# A nanobody against an HPt domain

The target was a protein from Tindallia californiensis containing a histidine-containing phosphotransfer (HPt) domain, a fold that relays phosphoryl groups in bacterial signalling. The site lay mostly on its helices.

Target sequence: MVMIDIERFMNEAEIDQETARELYGLFLDDLVQQKDSLEKQIRMKDVSEICRTVHSIKGIAGTYYACQLEKKAAFVERVILSRELFPADQCDALLEEIIKTIHDTKMIMER

Starting nanobody: QVQLVESGGGLVQAGGSLRLSCAASGFTLSNVDNHWYRQAPGKEREWVAAIYPVSGSTHYADSVKGRFTISRDNAKNTVYLQMNSLKPEDTAVYYCNVIGRDGFGPLYSYWGQGTQVTVSS

Computed backbone of the complex, before any changes:
């Protein structure tokens, strides 16, 4: 399974490899910022803010073909929206996927 | 039907200012990545600026930092590029681009027709 499909991103966005690396650098910076925010929101059990942050992560992960991250964010969002309760296990799983996606993004930028 | 229409280009003297607009239909701009690119004659297309969905985070190429500002007016579904302290090197056709994905479908990427910016020395 391809964790991040940068070739597909480049082809569909009609940009070259150098520009795509710049954009994935911005994606990486945004993910780091959102991870930090999400960790604080989880500690506070602020379900409303968690939902907003998860929705944002789902969107940008989809745009940059971080497919596993997109799927996990979508799942956490659905649980929150359907039940309005704190989904501790799913939030922890999402944080783990964010960390993995940050790692994979760094590896793509080094190629 | 998706449309992106750029406007606001023109001829300006070095040191001057222009504001470019990119009006969108068929998309909600706050839900997609919005980018400005430029292409000077004989050169490859160059990324200039971005504004991210939801967060509204903005990013700039080093060559334009401090001089250009990207912004979004959600009520008008329009993205702007305010260009100050223009230099002859900024002469290019400027393109608006949106990138987004709906669910697990393919990426949609749309480009405007471009607007010419000419900076005279």
């Amino acid at each position: 399974m391809v964790m991040i499909d940068i070739e597909r991103f480049m082809n569909e966005a009609e940009i070259d490899q150098e520009t795509a690396r710049e954009l994935y650098g911005l994606f990486l910076d945004d993910l780091v910022q959102q991870k930090d925010s999400l960790e604080k929101q989880i500690r506070m059990k602020d379900v409303s803010e968690i939902c907003r942050t998860v929705h944002s992560i789902k969107g940008i992960a989809g745009t940059y073909y971080a497919c596993q991250l997109e799927k996990k964010a979508a799942f956490v969002e659905r649980v929150i929206l359907s039940r309005e309760l704190f989904p501790a296990d799913q939030c922890d799983a999402l944080l783990e996927e964010i960390i993995k996606t940050i790692h994979d993004t760094k590896m793509i930028m080094e190629r | 039907q998706v449309q992106l229409v750029e406007s606001g280009g023109g001829l300006v003297q070095a040191g001057g200012s222009l504001r470019l607009s990119c009006a969108a239909s068929g998309f909600t701009l706050s839900n997609v990545d919005n980018h400005w690119y430029r292409q000077a004659p004989g050169k490859e297309r160059e990324w200039v600026a971005a504004i991210y969905p939801v967060s509204g985070s903005t990013h700039y190429a080093d060559s334009v930092k401090g001089r250009f500002t990207i912004s979004r007016d959600n009520a008008k579904n329009t993205v702007y590029l305010q260009m100050n302290s223009l230099k002859p090197e900024d002469t290019a056709v400027y393109y608006c681009n949106v990138i987004g994905r709906d669910g697990f479908g393919p990426l949609y990427s749309y480009w405007g027709q471009g607007t010419q910016v000419t900076v005279s020395s």

All structures and outcomes came from computer prediction, with nothing measured at the bench. Residues are numbered sequentially along each chain, not by an antibody scheme.

Initially, the binder's CDR2 loop lay against target L26, D30 and I60, CDR1 reached target Y64, and CDR3 spanned target F9, Y65 and E70. Each trial mutated the best binder so far, called the template, and was compared with it.

## CDR2 and the middle of CDR3

Trial 1 combined R101Y and S109N. Binder R101 had formed a salt bridge with target E70, hydrogen-bonded to the G62 backbone and rested against G62 and Y65, while S109 grazed target A13. Predicted binding was greatly reduced. The variant could not be placed reliably, perhaps because tyrosine lacks the positive charge that paired with E70.

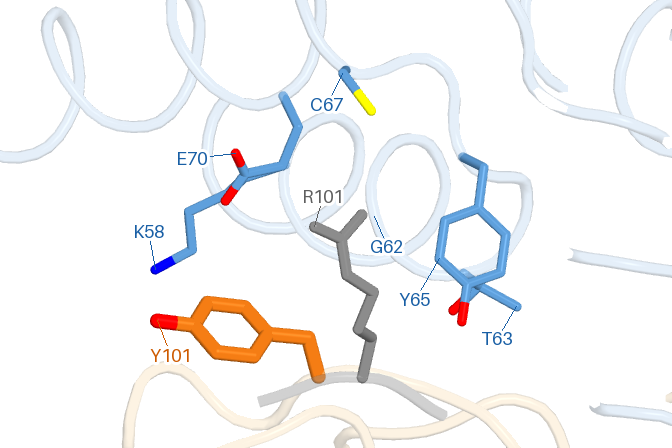
R101Y near target G62, Y65 and E70, with the old side chain gray, the new one orange and target residues blue. The close-ups each come from a single predicted structure, whose polar contacts are dashed; the description keeps to bonds found in a majority of the models.

Trial 2 made Y52D and F104L. Binder Y52 had lain against target L26, D30 and I60 and hydrogen-bonded to the F27 backbone; F104 only brushed target E70. The pair was predicted to weaken binding sharply. No dependable pose emerged. Aspartate probably fitted poorly, removing an aromatic ring and bringing negative charge near target D30.

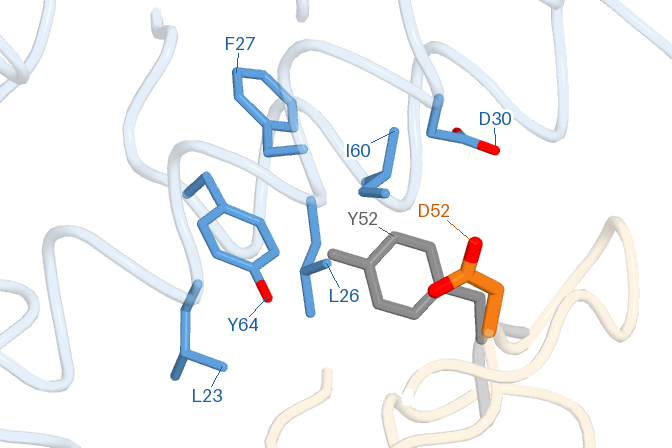
Y52D overlaid on the template's pose, near target L26, F27, D30 and I60.

In trial 3, S55T and P106T altered residues that had skimmed the target, the first at D30 and the second at E12 and Y65. The variant was a poorer predicted binder. T55 made only glancing contacts and T106 no steady ones, while binder R101 lost its salt bridge and L107 its backbone hydrogen bond to target E12. Proline's rigidity may have helped hold CDR3 in shape.

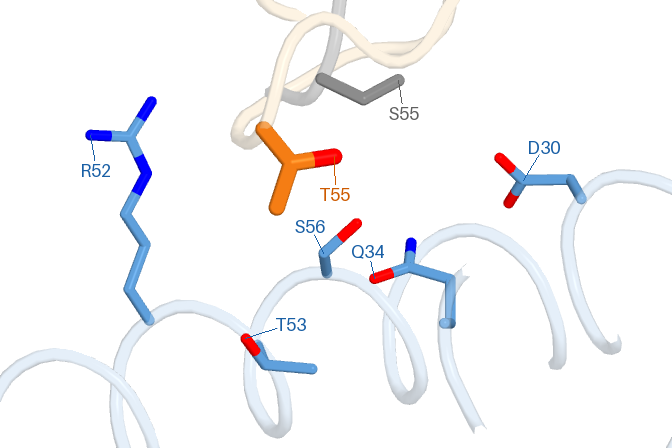
S55T beside target D30, Q34, R52, T53 and S56.

Trial 4 paired Y52N with R101Y, replacing the ring against target L26 and I60 and the charge facing target E70. These mutations were expected to reduce affinity greatly. The binder's position became uncertain, plausibly because two loops lost anchoring side chains together.

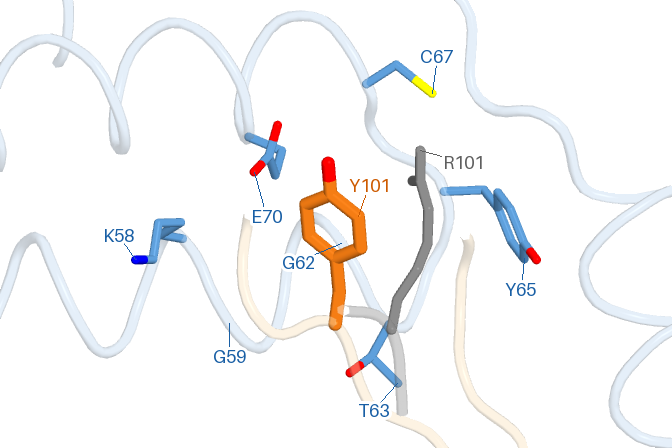
R101Y among target K58, G62, T63, Y65 and E70.

## Around target T63 and Y64

Trial 5 introduced V54I and L107D. Binder V54 had touched target H55 and S56, while L107 nestled among target F9, E12, T63 and Y65. Predicted binding fell steeply, leaving no trustworthy pose. A likely cause was placing aspartate in a partly nonpolar patch beside the acidic E12.

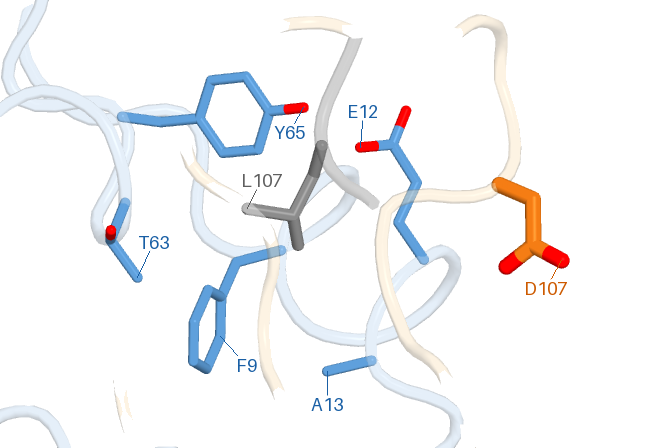
L107D overlaid on the template's pose, near target F9, E12, T63 and Y65.

Trial 6 tested G100L and S109I, where the binder had lightly touched target T63 and A13, respectively. This was a far poorer predicted binder, with no reliable placement. Those faint contacts did not explain the result, though glycine may have allowed a backbone shape that leucine disfavors.

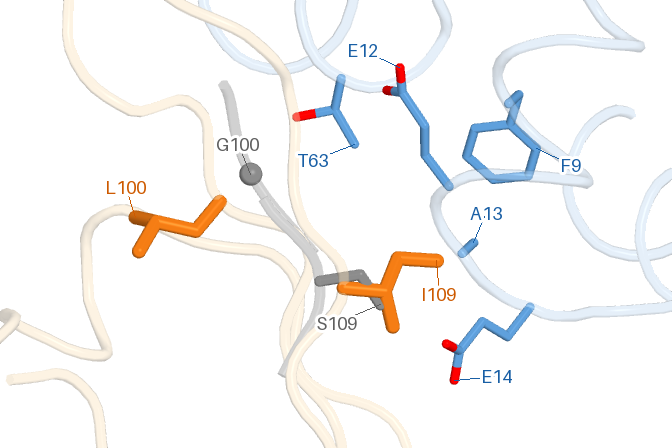
S109I and G100L overlaid on the template's pose, near target A13, E14 and T63.

Trial 7 brought together D33I and G103D. Binder D33, in CDR1, had hydrogen-bonded to target Y64, while G103 in CDR3 had no steady partner. The pair was predicted to strengthen binding, and both mutations entered the template. I33 packed against target I60 and Y64, and D103 formed a salt bridge with target K58. Binder Y37 and P53 also gained contacts with target T19 and I60, respectively. Covering nonpolar surface and pairing opposite charges could both have helped, but their effects were not separated.

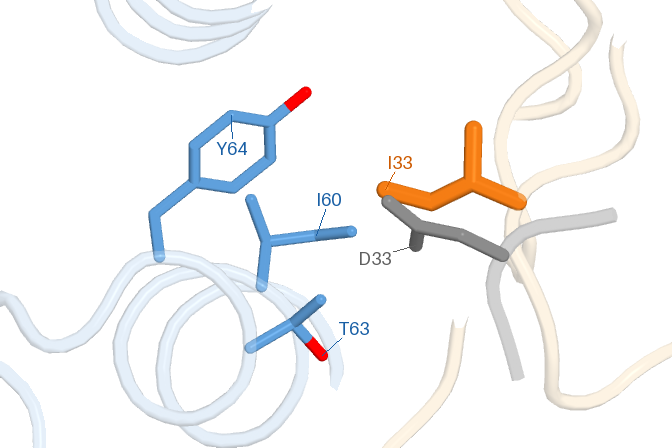
D33I beside target I60, T63 and Y64.

Trial 8 made Y52I and G100E. Binder Y52 had retained its contacts and added a hydrogen bond to target Y64; G100 still grazed target T63. Expected affinity dropped greatly, and the complex could not be modelled with confidence. Isoleucine's lack of a ring and hydroxyl may have mattered, as may the loss of glycine's flexibility.

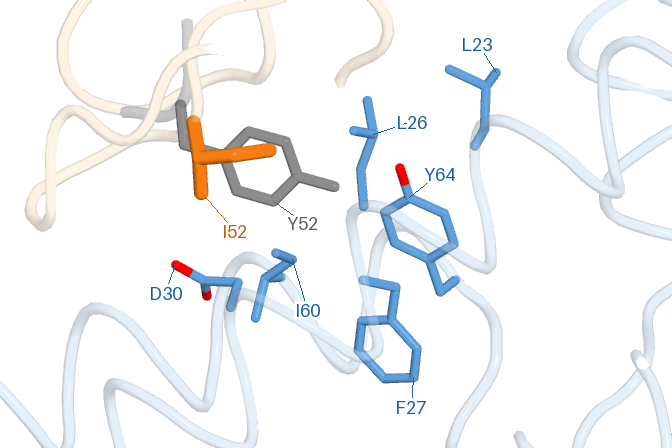
Y52I among target L26, F27, D30, I60 and Y64.

## CDR3 beside target Y65 and E70

In trial 9, P53F changed a CDR2 proline resting on target I60, and R101D changed the arginine paired with target E70. The variant was a much poorer predicted binder and had no clear pose. Charge reversal probably introduced repulsion from E70, while phenylalanine may have crowded I60.

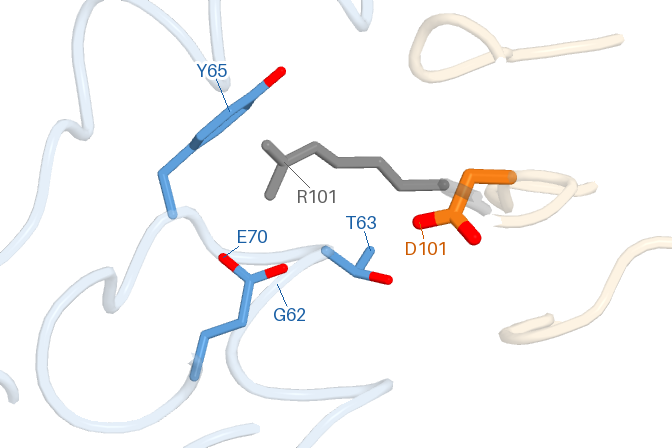
R101D overlaid on the template's pose, near target G62, T63, Y65 and E70.

Trial 10 combined R101Y and D103S, at residues that had formed salt bridges with target E70 and K58, respectively. Predicted binding was severely reduced. No convincing arrangement was found, consistent with CDR3 relying on complementary charges here.

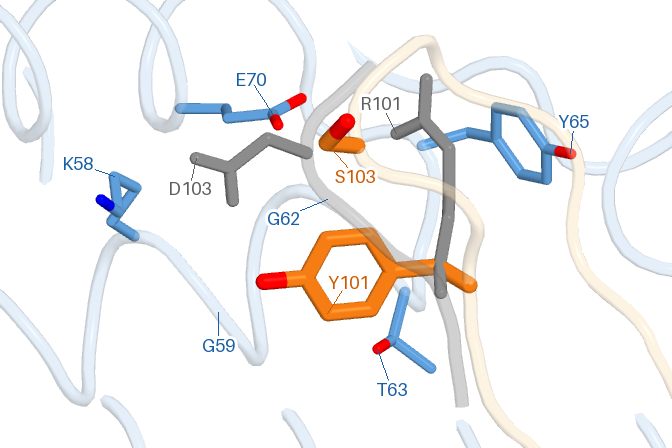
R101Y and D103S near target K58, G62, Y65 and E70.

Trial 11 changed consecutive residues with F104L, G105A and P106L. Binder F104 had leaned on target E70, G105 had brushed target Y65, and P106 had skimmed target E12 and Y65. Together the mutations were predicted to weaken binding greatly. The pose was unresolved; replacing the glycine and proline may have reshaped the loop.

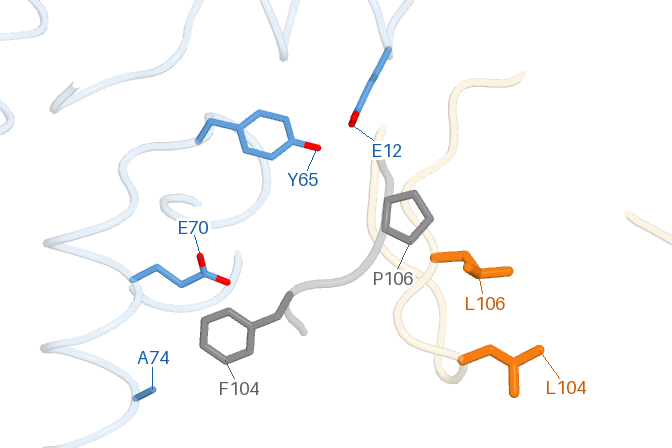
F104L and P106L overlaid on the template's pose, near target E12, Y65, E70 and A74.

Trial 12 tested H35R and G105L. Binder H35, in CDR1, had sat against target L23, with G105 at the edge of target Y65. Expected affinity was far lower, and the binder could not be positioned reliably. A long, charged arginine may have suited the nonpolar L23 poorly, or leucine may have strained CDR3.

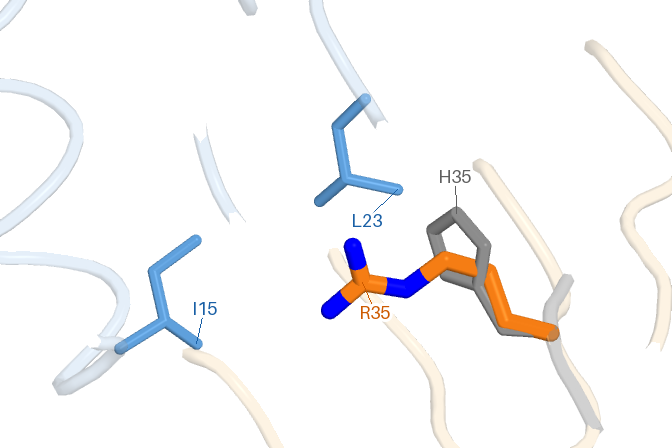
H35R overlaid on the template's pose, near target I15 and L23.

## CDR2 and the flanks of CDR3

Trial 13 made Y52L and S55N. Binder Y52 had packed against target L26, D30 and I60 and hydrogen-bonded to F27 and Y64, while S55 grazed target D30, Q34 and S56. Predicted binding was reduced. L52 touched target L26 and Y64 without those hydrogen bonds, and N55 only brushed target D30 and Q33. Binder W47 and I99 gained contacts, but I33 lost target I60 and Y37 lost target T19. Leucine apparently replaced only part of tyrosine's role.

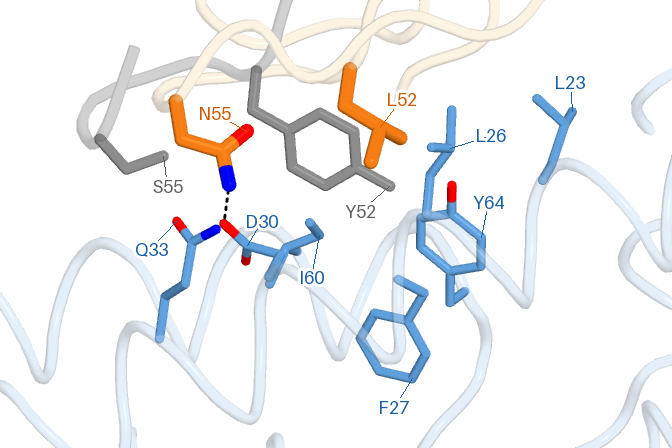
Y52L and S55N near target L26, D30, Q33, I60 and Y64.

Trial 14 paired I99L with S109N, at opposite ends of CDR3, where the binder had rested on target F9 and A13, respectively. The mutations were expected to enhance affinity and were carried forward. L99 reached both F9 and A13, while N109 kept the A13 contact and hydrogen-bonded to target E14 and the backbones of E12 and A13. Binder R45 and F104 also gained hydrogen bonds, although L107 lost target F9. Asparagine's longer reach plausibly suited this polar edge. S109N had also appeared in trial 1, suggesting that R101Y drove that loss, though the templates differed.

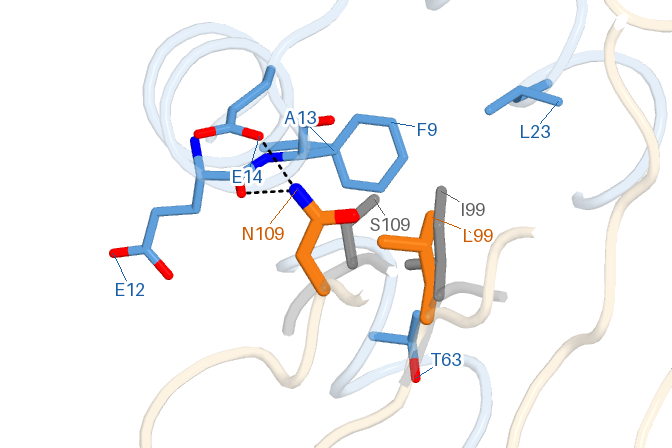
I99L and S109N near target F9, E12, A13 and E14.

Trial 15 introduced L29D, S57V and G100N. Binder L29, in CDR1, had no steady contact; S57, in CDR2, had skimmed target D30 and Q33; and G100 had grazed target T63. The result was a poorer predicted binder. V57 met target L26, D29 brushed target H55, and N100 had no lasting partner. Binder N31 gained a hydrogen bond, but Y52 and N109 lost theirs to target F27 and E14, and P53 left target I60. Replacing glycine may have shifted the loops.

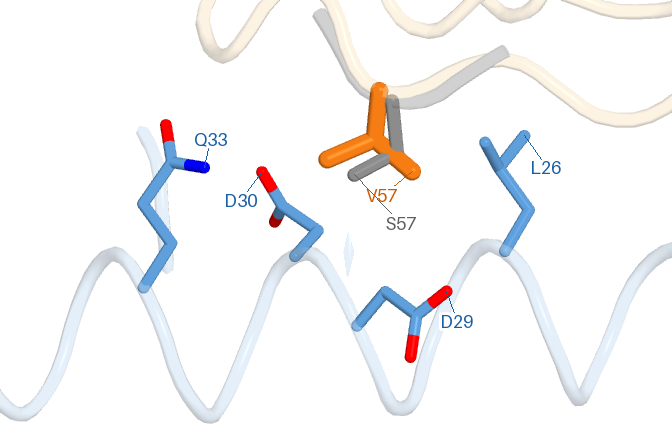
S57V near target L26, D29, D30 and Q33, with the template overlaid on the new pose.

Trial 16 combined L29D and S57V with V54S, changing a CDR2 valine that had rested on target S56. Predicted binding was greatly improved, and this variant became the template. S54 hydrogen-bonded to target S56, V57 lay across target L26, D29, D30 and Q33, and binder D29 had no steady contact. Binder N31 hydrogen-bonded to target H55, while A50 took over from W47 and Y52 against target L26. Serine plausibly matched its polar neighbor while valine covered more of the helix. The contrast with trial 15 pointed to adding V54S, keeping G100, or both.

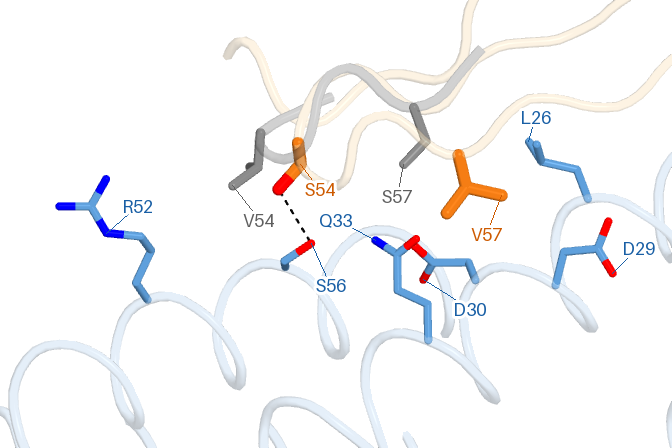
S57V and V54S near target L26, D29, D30, Q33 and S56.

Trial 17 tested I51L and V57H. Binder I51 had only brushed target L26, whereas V57 had covered the patch from target L26 to Q33. The pair was predicted to weaken binding substantially. L51 had no steady contact, and H57 retained only Q33, adding a hydrogen bond to it. Binder W47 and Y52 returned to target L26, but N31 lost a hydrogen bond to target H55 and I33 lost target I60 and T63. The bulkier histidine may have unseated the binder.

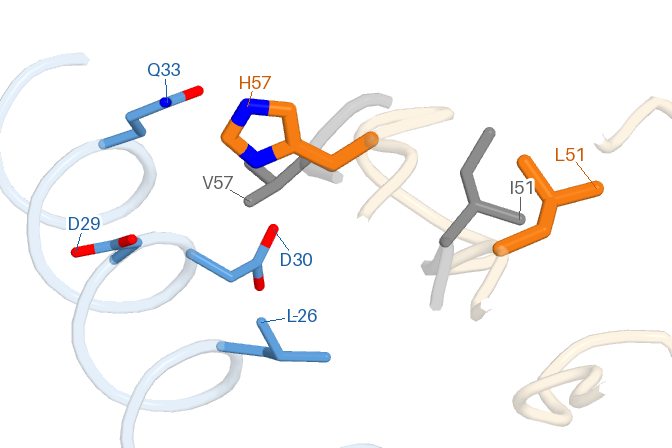
V57H and I51L near target L26, D29, D30 and Q33.

Trial 18 made Y52L, G100R and L107E. Binder Y52 had contacted target D30, S56 and I60, hydrogen-bonding to the latter two through their backbones. G100 had grazed target T63, and L107 had lain against target E12, A13 and T63. Expected affinity was greatly reduced. L52 packed against target L26, D30 and I60 without hydrogen bonds, R100 merely skimmed T63, and E107 had no steady contact. As with aspartate in trial 5, repulsion from target E12 may have contributed.

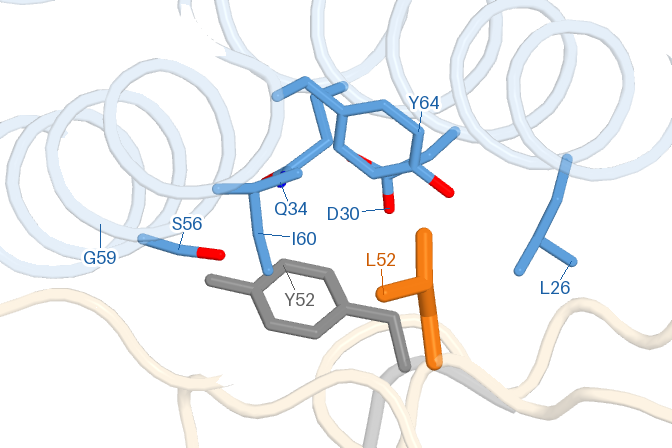
Y52L among target L26, D30, S56, I60 and Y64.

## The whole interface

The best design came from trial 16 and was a far better predicted binder than the start. It carried L29D, D33I, V54S, S57V, I99L, G103D and S109N, and its interface was modelled with confidence.

Final nanobody: QVQLVESGGGLVQAGGSLRLSCAASGFTDSNVINHWYRQAPGKEREWVAAIYPSSGVTHYADSVKGRFTISRDNAKNTVYLQMNSLKPEDTAVYYCNVLGRDDFGPLYNYWGQGTQVTVSS

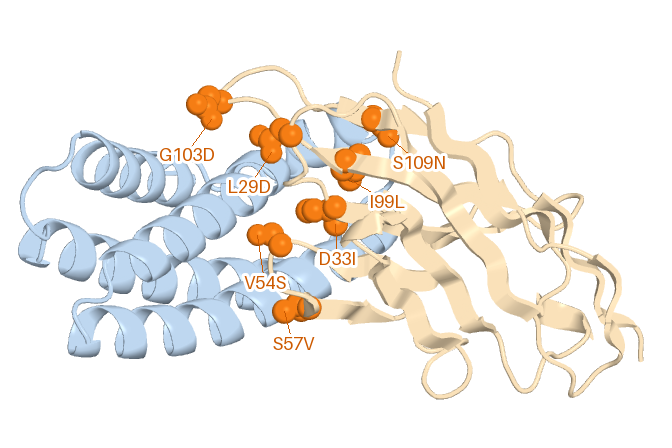
The final complex, with the target pale blue, the binder pale orange and side chains that differ from the start as orange spheres.

The predictions favored a binder with nonpolar packing bordered by matched polar groups. Tyrosine at 52 and isoleucine at 33 covered the region around target I60, compact valine at 57 lay beside target L26, and leucines at 99 and 107 met the surface around target A13. Positive R101 and negative D103 complemented target E70 and K58. Small polar side chains at binder positions 31, 54 and 109 supplied hydrogen bonds to target H55, S56 and the A13 backbone, respectively.

Because mutations always came in groups, individual preferences remained inferences. Within that limit, the predictions disfavored replacing binder Y52 or R101, placing an acid at 107 or histidine at 57, and disturbing G100, G105 or P106, which hardly touched the target but may have shaped CDR3.